Client: An arginine on one helix stands out in this site, met by both acidic and aromatic side chains of my antibody Fv. The target is a bacterial RpiB/LacA/LacB family sugar-phosphate isomerase.

Target sequence: MIIAIGNDHHGFEQKRIIKEQLQLPHYTIEWLDAGSFSTERVDYPSYGIAVARALCKGQAQYGILLCGTGVGMAIVTNRFKGIYAALAWNEELAQKSKEDDNANILVIPSDYVTNEQVVSMITAWLSAPFKGGRYQDRITMIDKLGGAE

Starting Fv: VH: EVQLQESGPSLVKPSQTLSLTCSVTGDSITNNAWSWIRKFPGNKLEYMGYITYRGKTDYHPSLKSRISITRDTSKNQHYLQLSSVTTEDTATYYCANFFGTYWGEGTLVTVSA VL: DIVLTQSPATLSVTPGDSVSLSCRASQSVDFELHWYQQKSHESPRLLIKYTSFLESGIPSRFSGSGSGTDFTLSINSVETEDFGMYFCQQSYEFPFTFGGGTKLEIK

Folding the sequences together gives this model.
């Protein structure tokens, strides 16, 4: 399982924690790390773009983005066709984003999520199955909007 | 801080195999994908290929029959091998991470009789 | 392969001048066009990613613009440290390719 990961300066420490502590039964995790690589202030959009494009090109299966509120990361990534980025601030939302919406990017609002929560949220999201059926029908409706412009 | 350093012979004879090592410090090579790029005389850059932590590779089509990129996670190193070299392979060789944030210092390899 | 054509090949300027460097792609690369600087005896340095986003630590006198096939790197008020080679690179499709470079030199 290849996961693309990106952060702004707000998410730098939580990215480190995720890469150290995330373990999934029956999977080996490979990282494609877009940065940033320090706590220096950066402009978040380019990191969101790098993660979203890695998914679009099949270089990674899932993406994780960390920034202060997460709102900007969700906005920028959802402009890309085939990207379903979910902003989630607890384990239940992370799980449901996968089950209901087939979220392939989890956006973590680092200023609103504790270091202790972040690994359990990702675990819940990655472990959850997509429901398919009528939930896929809704995704298909979204895809018809021409959204990757 | 992440640092990359290329090493290997500076002179290789035609028809031999060019072998280079990229040593990474400040991060584990399991935390990214890693690329090899070369710069020819006359300032032409060529993206040669990349390797993921688990060994999946993608190579420039013109090099695919001659190139091998490998890694050793225990040494935190990546390796480039280019077989059947000619004088046209004379270049400065760089290693970098996939997104181009970090580059090694580069090493000049001359292919000459 | 996507061919990137940079112009001019050489640009001679006095410190303080403002300049623009051109990169043209043989087919659309959307916005996936990046700029590198390489000074003598140094490694390439990422300046701008995805057309217009400055890499961390790059001075604000550098800017990028364009889309599709036509891209520009602009330097407002060139400083003596800016002289060297400039390369564009596309990441839209593999193999990733570089332009032939523009040399920025002192007049």
């Amino acid at each position: 399982m290849i996961i693309a990961i990106g952060n702004d300066h707000h998410g730098f420490e939580q990215k480190r924690i995720i890469k150290e502590q995330l373990q999934l039964p029956h999977y080996t995790i490979e990282w494609l790390d877009a940065g940033s690589f320090s706590t220096e202030r950066v402009d978040y959009p380019s990191y969101g773009i790098a993660v979203a494009r890695a998914l679009c090109k099949g270089q990674a299966q899932y993406g994780i983005l960390l920034c202060g509120t997460g709102v900007g990361m969700a906005i920028v990534t959802n402009r890309f066709k085939g990207i379903y980025a979910a902003l989630a601030w607890n384990e239940e939302l992370a799980q449901k984003s996968k089950e209901d919406d087939n979220a392939n990017i989890l956006v973590i609002p680092s200023d609103y999520v504790t270091n202790e929560q972040v690994v359990s949220m990702i675990t819940a999201w990655l472990s959850a199955p997509f429901k398919g059926g009528r939930y896929q029908d809704r995704i298909t409706m979204i895809d018809k909007l021409g959204g990757a412009e | 801080e992440v640092q990359l350093q290329e090493s290997g012979p500076s002179l290789v004879k035609p028809s031999q195999t060019l072998s280079l090592t990229c040593s990474v410090t400040g991060d584990s090579i399991t935390n990214n994908a890693w690329s090899w790029i070369r710069k020819f005389p006359g300032n032409k850059l060529e993206y040669m290929g990349y390797i993921t932590y688990r060994g999946k590779t993608d190579y420039h089509p013109s090099l695919k029959s001659r190139i091998s990129i490998t890694r050793d996670t225990s040494k935190n190193q990546h390796y480039l091998q280019l077989s059947s070299v000619t004088t046209e392979d004379t270049a400065t060789y760089y290693c970098a991470n996939f997104f181009g944030t970090y580059w090694g210092e580069g090493t000049l390899v001359t292919v000459s009789a | 392969d996507i061919v990137l054509t940079q112009s001019p090949a050489t640009l001679s300027v006095t410190p303080g001048d403002s300049v623009s460097l051109s990169c043209r792609a043989s087919q659309s690369v959307d916005f996936e066009l990046h700029w590198y600087q390489q000074k003598s005896h140094e490694s390439p340095r990422l300046l701008i990613k995805y057309t217009s986003f400055l890499e961390s630590g790059i001075p604000s006198r550098f800017s990028g613009s364009g889309s599709g096939t036509d891209f520009t790197l602009s330097i407002n008020s060139v400083e003596t440290e800016d002289f060297g080679m400039y390369f564009c690179q596309q990441s839209y499709e593999f193999p990733f390719t570089f332009g032939g470079g523009t040399k920025l030199e002192i007049k």

Consultant: That is target R53. All structures and outcomes here are computed rather than measured, reflecting how a prediction model rates each mutant's interface. HC and LC mark the binder's heavy and light chains, each numbered sequentially. Every mutant is compared with the incumbent, the best design so far.

Client: What does LC D30K do in CDR-L1?

Consultant: It ranks about the same, so aspartate stays. The salt bridge to target R53 goes, and lysine finds no lasting partner, which suggests that this bridge is dispensable.

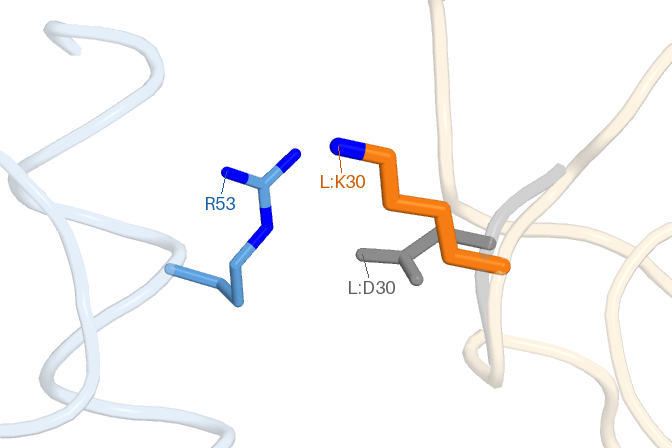
LC D30K near target R53, with the old side chain gray, the new one orange and the target blue. Each close-up shows one of several predicted models, with close polar atoms joined by dashes; the text counts only contacts that most of the models share.

Client: And LC F53A, in CDR-L2?

Consultant: That is a predicted loss. Phenylalanine lies against target P45, S46 and I49, whereas alanine only grazes S46, probably leaving this helical patch uncovered.

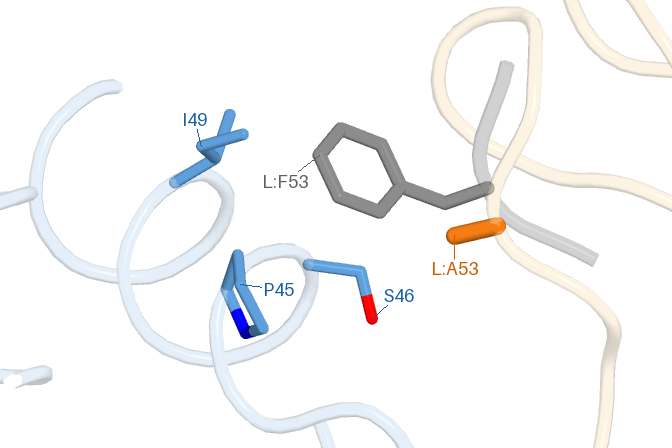
LC F53A with target P45, S46 and I49.

Client: What about LC F53W?

Consultant: It also ranks lower. Tryptophan meets the same target residues as phenylalanine, so the contacts don't explain the loss. With both smaller and larger side chains doing worse, I infer a preference for phenylalanine's size and shape.

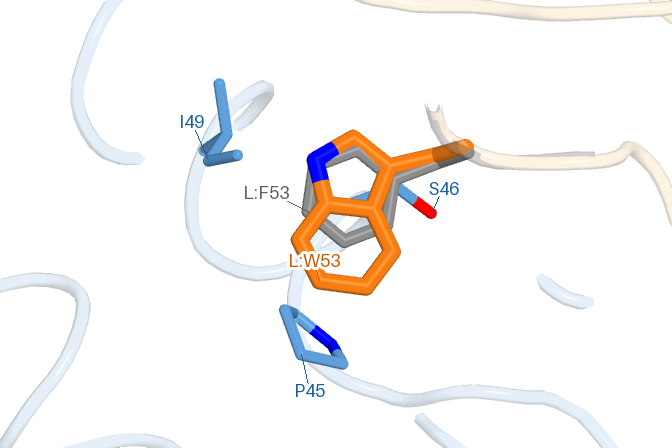
LC F53W with target P45, S46 and I49.

Client: How does HC A33S fare in CDR-H1?

Consultant: The modelled interface deteriorates sharply. Either side chain only brushes target W31 and L32, but neighbouring HC N32 stops packing against target D33. The added hydroxyl may disturb how the loop sits along this strand.

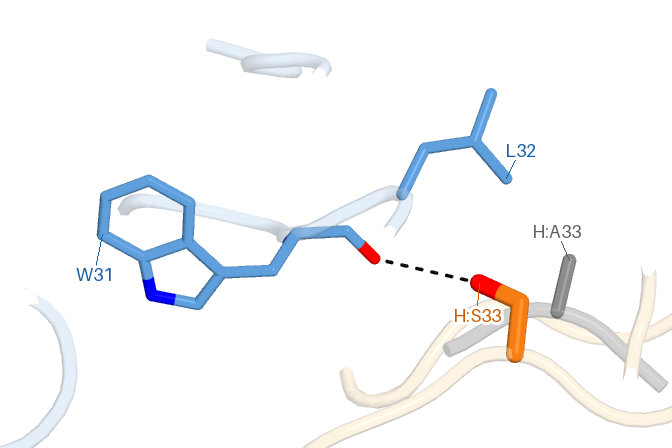
HC A33S beside target W31 and L32.

Client: What happens with HC F99I, in CDR-H3?

Consultant: It is a far poorer predicted binder. Phenylalanine spans target L32, D33, A34 and A50, from strand to helix. The mutant cannot be placed reliably, so its contacts are unknown, but a shorter, branched side chain plausibly fails to fill the ring's space.

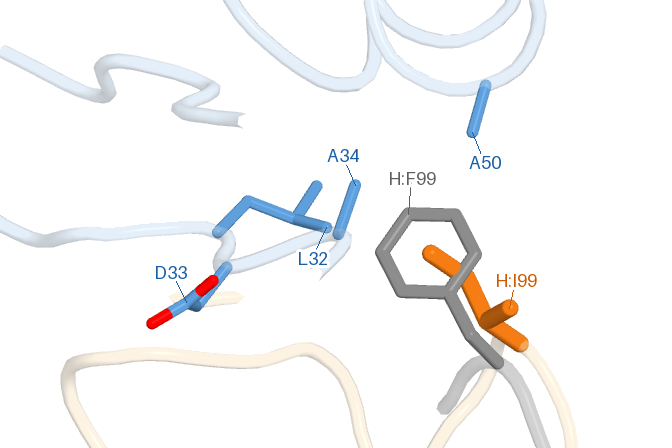
HC F99I with target L32, D33, A34 and A50.

Client: And LC S56T, in CDR-L2?

Consultant: Predicted binding is essentially unchanged, and serine stays. Its hydrogen bond to target E40 gives way to glancing contact between threonine and target V42 and Y47, so that bond seems to matter little.

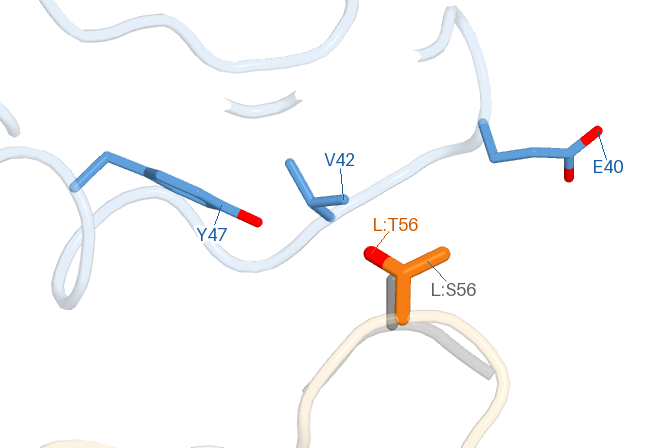
LC S56T among target E40, V42 and Y47.

Client: What about LC Y50K, in the same loop?

Consultant: It is expected to reduce affinity greatly. Tyrosine rests on target I49 and A50, while the lysine mutant has no dependable binding arrangement. A flexible, charged side chain is probably a poor cover for that nonpolar surface.

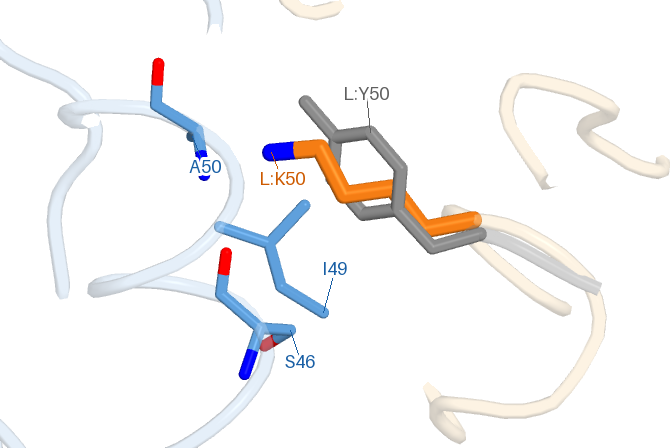
LC Y50K laid onto the earlier design's pose, with target S46, I49 and A50.

Client: How does HC N32K do in CDR-H1?

Consultant: It ranks far lower. Asparagine nestles against target D33 and hydrogen-bonds to its backbone; with lysine, the docking is uncertain. A positive charge might seem attractive beside an aspartate, but the existing bond is to the main chain, and lysine may be too long to reproduce it.

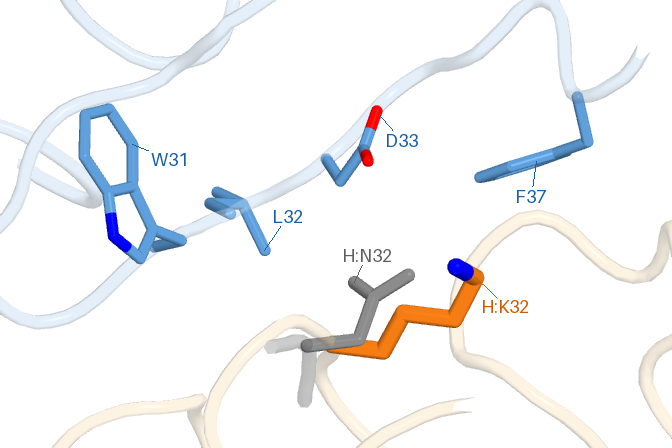
HC N32K laid onto the earlier design's pose, with target W31, L32, D33 and F37.

Client: What comes of HC N32G+F99S+T101E?

Consultant: A large predicted loss, with no trustworthy pose. The substitutions remove the amide bonded to target D33, the ring between strand and helix, and the CDR-H3 threonine lying against target F37. Any could contribute, and this mutant cannot separate them.

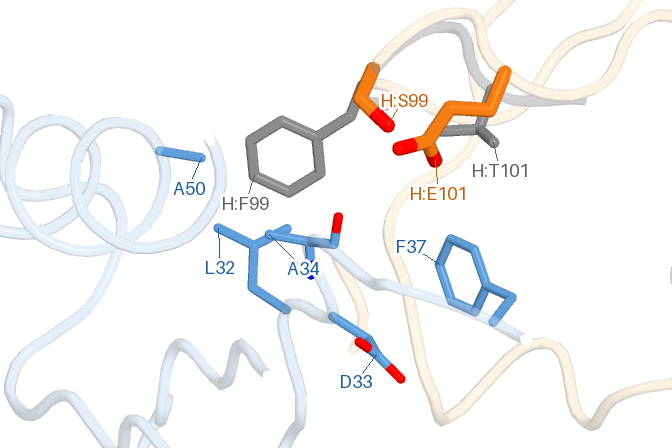
HC F99S+T101E laid onto the earlier design's pose, with target L32, D33, A34, F37 and A50.

Client: And HC N32R?

Consultant: It too is a much poorer predicted binder, so the starting design remains the incumbent. No credible arrangement replaces asparagine's hold on target D33. As with lysine, length, positive charge or both may be responsible.

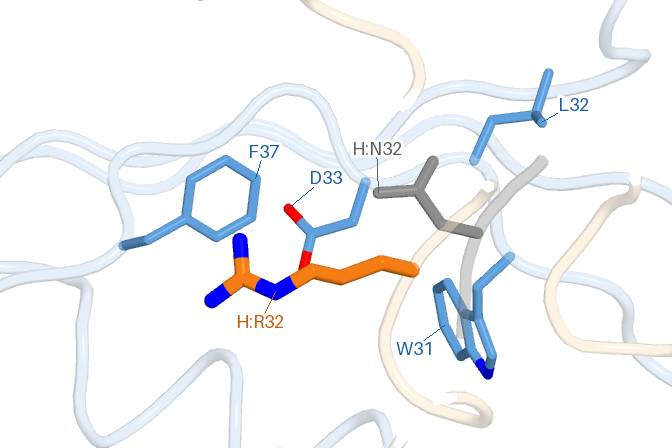
HC N32R with target W31, L32, D33 and F37.

Client: What does LC F96Y do in CDR-L3?

Consultant: The modelled interface improves, and this mutant becomes the incumbent. Phenylalanine scarcely reaches target Q59, whereas tyrosine hydrogen-bonds to it. The likely benefit is a hydroxyl that reaches a polar partner while the ring is preserved.

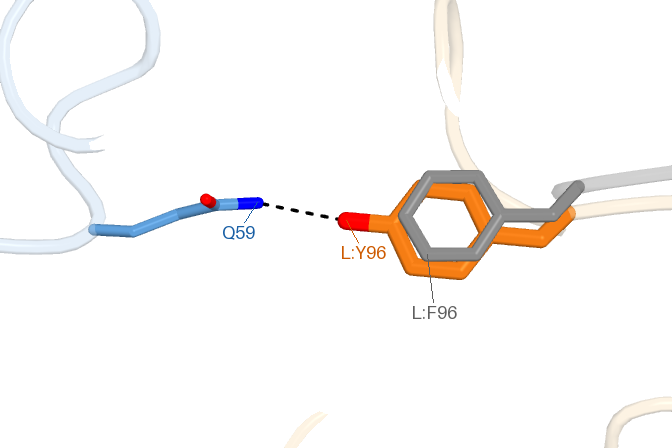
LC F96Y beside target Q59.

Client: On that background, what about HC N32D?

Consultant: It is expected to enhance affinity and is carried forward. Aspartate keeps asparagine's packing and backbone hydrogen bond at target D33, so the contacts alone don't account for the gain. Its similar size presumably preserves a fit that lysine and arginine cannot, and a carboxylate may accept a backbone hydrogen bond more strongly.

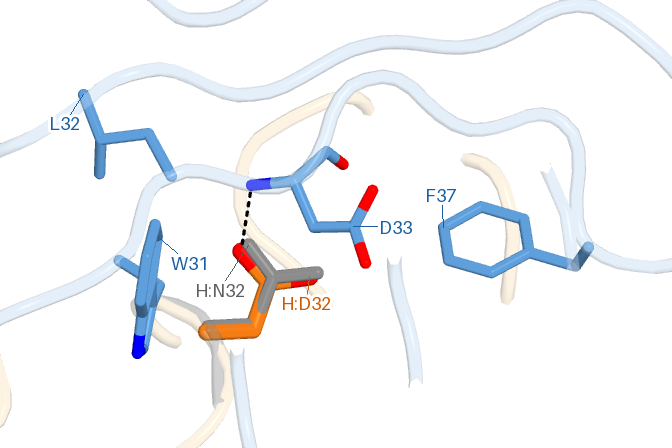
HC N32D with target W31, L32, D33 and F37.

Client: How does HC K56R + HC G100L + LC F94L fare?

Consultant: It is a predicted gain, and all three substitutions join the incumbent. In CDR-H2, lysine only skims target I2 and G58, while arginine packs against I2. The CDR-H3 and CDR-L3 positions make no persistent target contact before or after. Arginine's reach may help, but the leucines could reshape their loops, so none gets individual credit.

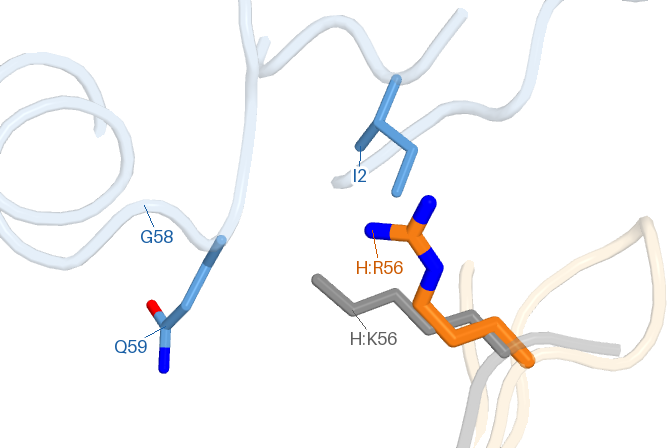
HC K56R with target I2, G58 and Q59.

Client: And LC E32D, in CDR-L1?

Consultant: It ranks about level, so glutamate stays. Glutamate packs against target R53 and forms salt bridges with R53 and K57; the shorter aspartate keeps only the R53 bridge. Meanwhile, framework residue LC K49 trades packing against target S46 for a hydrogen bond. The bridge to K57 appears dispensable or compensated.

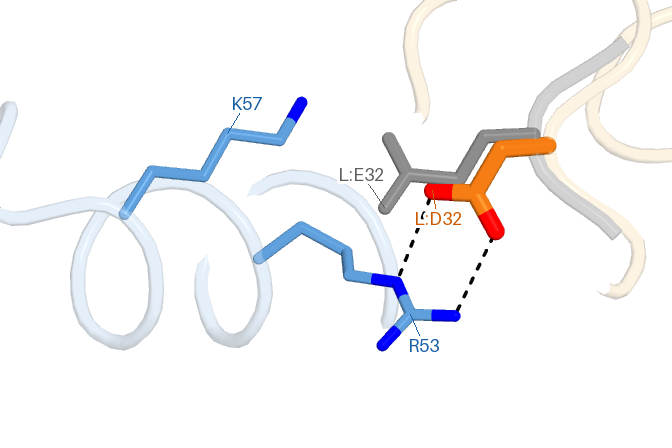
LC E32D with target R53 and K57.

Client: What happens with LC Y50F?

Consultant: Predicted affinity holds steady, and tyrosine is retained. Phenylalanine covers target I49 and A50 just as tyrosine does, and LC K49 gains a hydrogen bond to target S46. Taken with the lysine mutant, this suggests that the ring matters and the hydroxyl is optional.

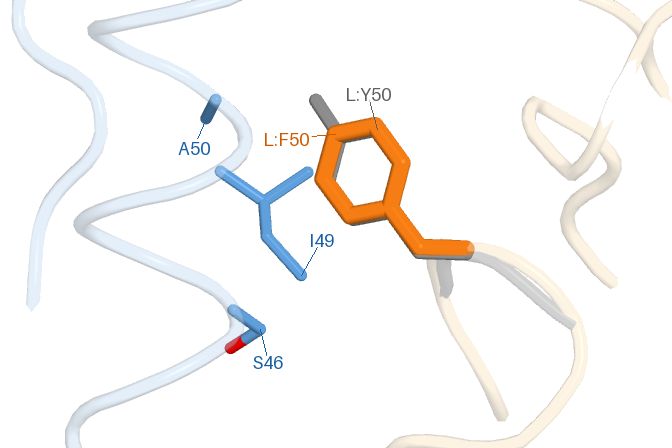
LC Y50F with target S46, I49 and A50.

Client: Which design ranks highest overall?

Consultant: The one carrying HC N32D+K56R+G100L and LC F94L+F96Y. It ranks far above the start, with a confidently modelled interface.

Its sequence: VH: EVQLQESGPSLVKPSQTLSLTCSVTGDSITNDAWSWIRKFPGNKLEYMGYITYRGRTDYHPSLKSRISITRDTSKNQHYLQLSSVTTEDTATYYCANFFLTYWGEGTLVTVSA VL: DIVLTQSPATLSVTPGDSVSLSCRASQSVDFELHWYQQKSHESPRLLIKYTSFLESGIPSRFSGSGSGTDFTLSINSVETEDFGMYFCQQSYELPYTFGGGTKLEIK

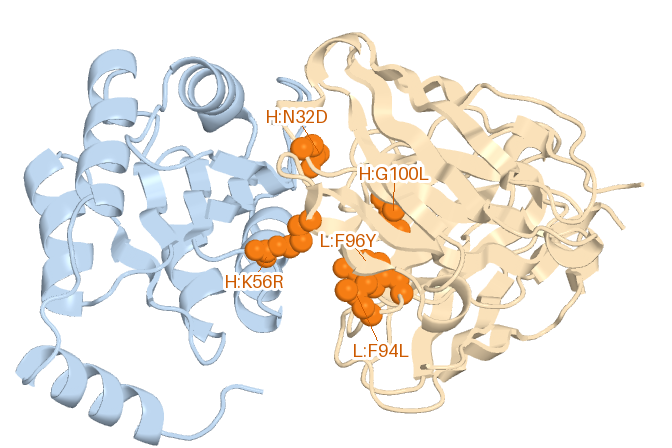
The final complex, with the target pale blue, the binder pale orange and side chains that differ from the start as orange spheres.

Client: So what does this target want from a binder?

Consultant: Along the target strand from E30 to D33, the predictions favor a close fit by CDR-H1. That means a short hydrogen-bond acceptor at HC 32, preferably aspartate, and alanine at HC 33, whose backbone bonds to that of target W31 in the final model.

They also favor aromatic cover: phenylalanine at HC 99 between strand and helix, and on the helix, phenylalanine at LC 53 and tyrosine or phenylalanine at LC 50. Tyrosine at LC 96 supplies a partner for target Q59. Arginine at HC 56 is supported only together with the leucines at HC 100 and LC 94.

There is more freedom near target R53 and E40, where LC 32 accepts either acid, LC 30 tolerates lysine and LC 56 tolerates threonine. The predictions argue against long, positive side chains at HC 32, serine at HC 33, isoleucine at HC 99, lysine at LC 50, and shrinking or enlarging the side chain at LC 53.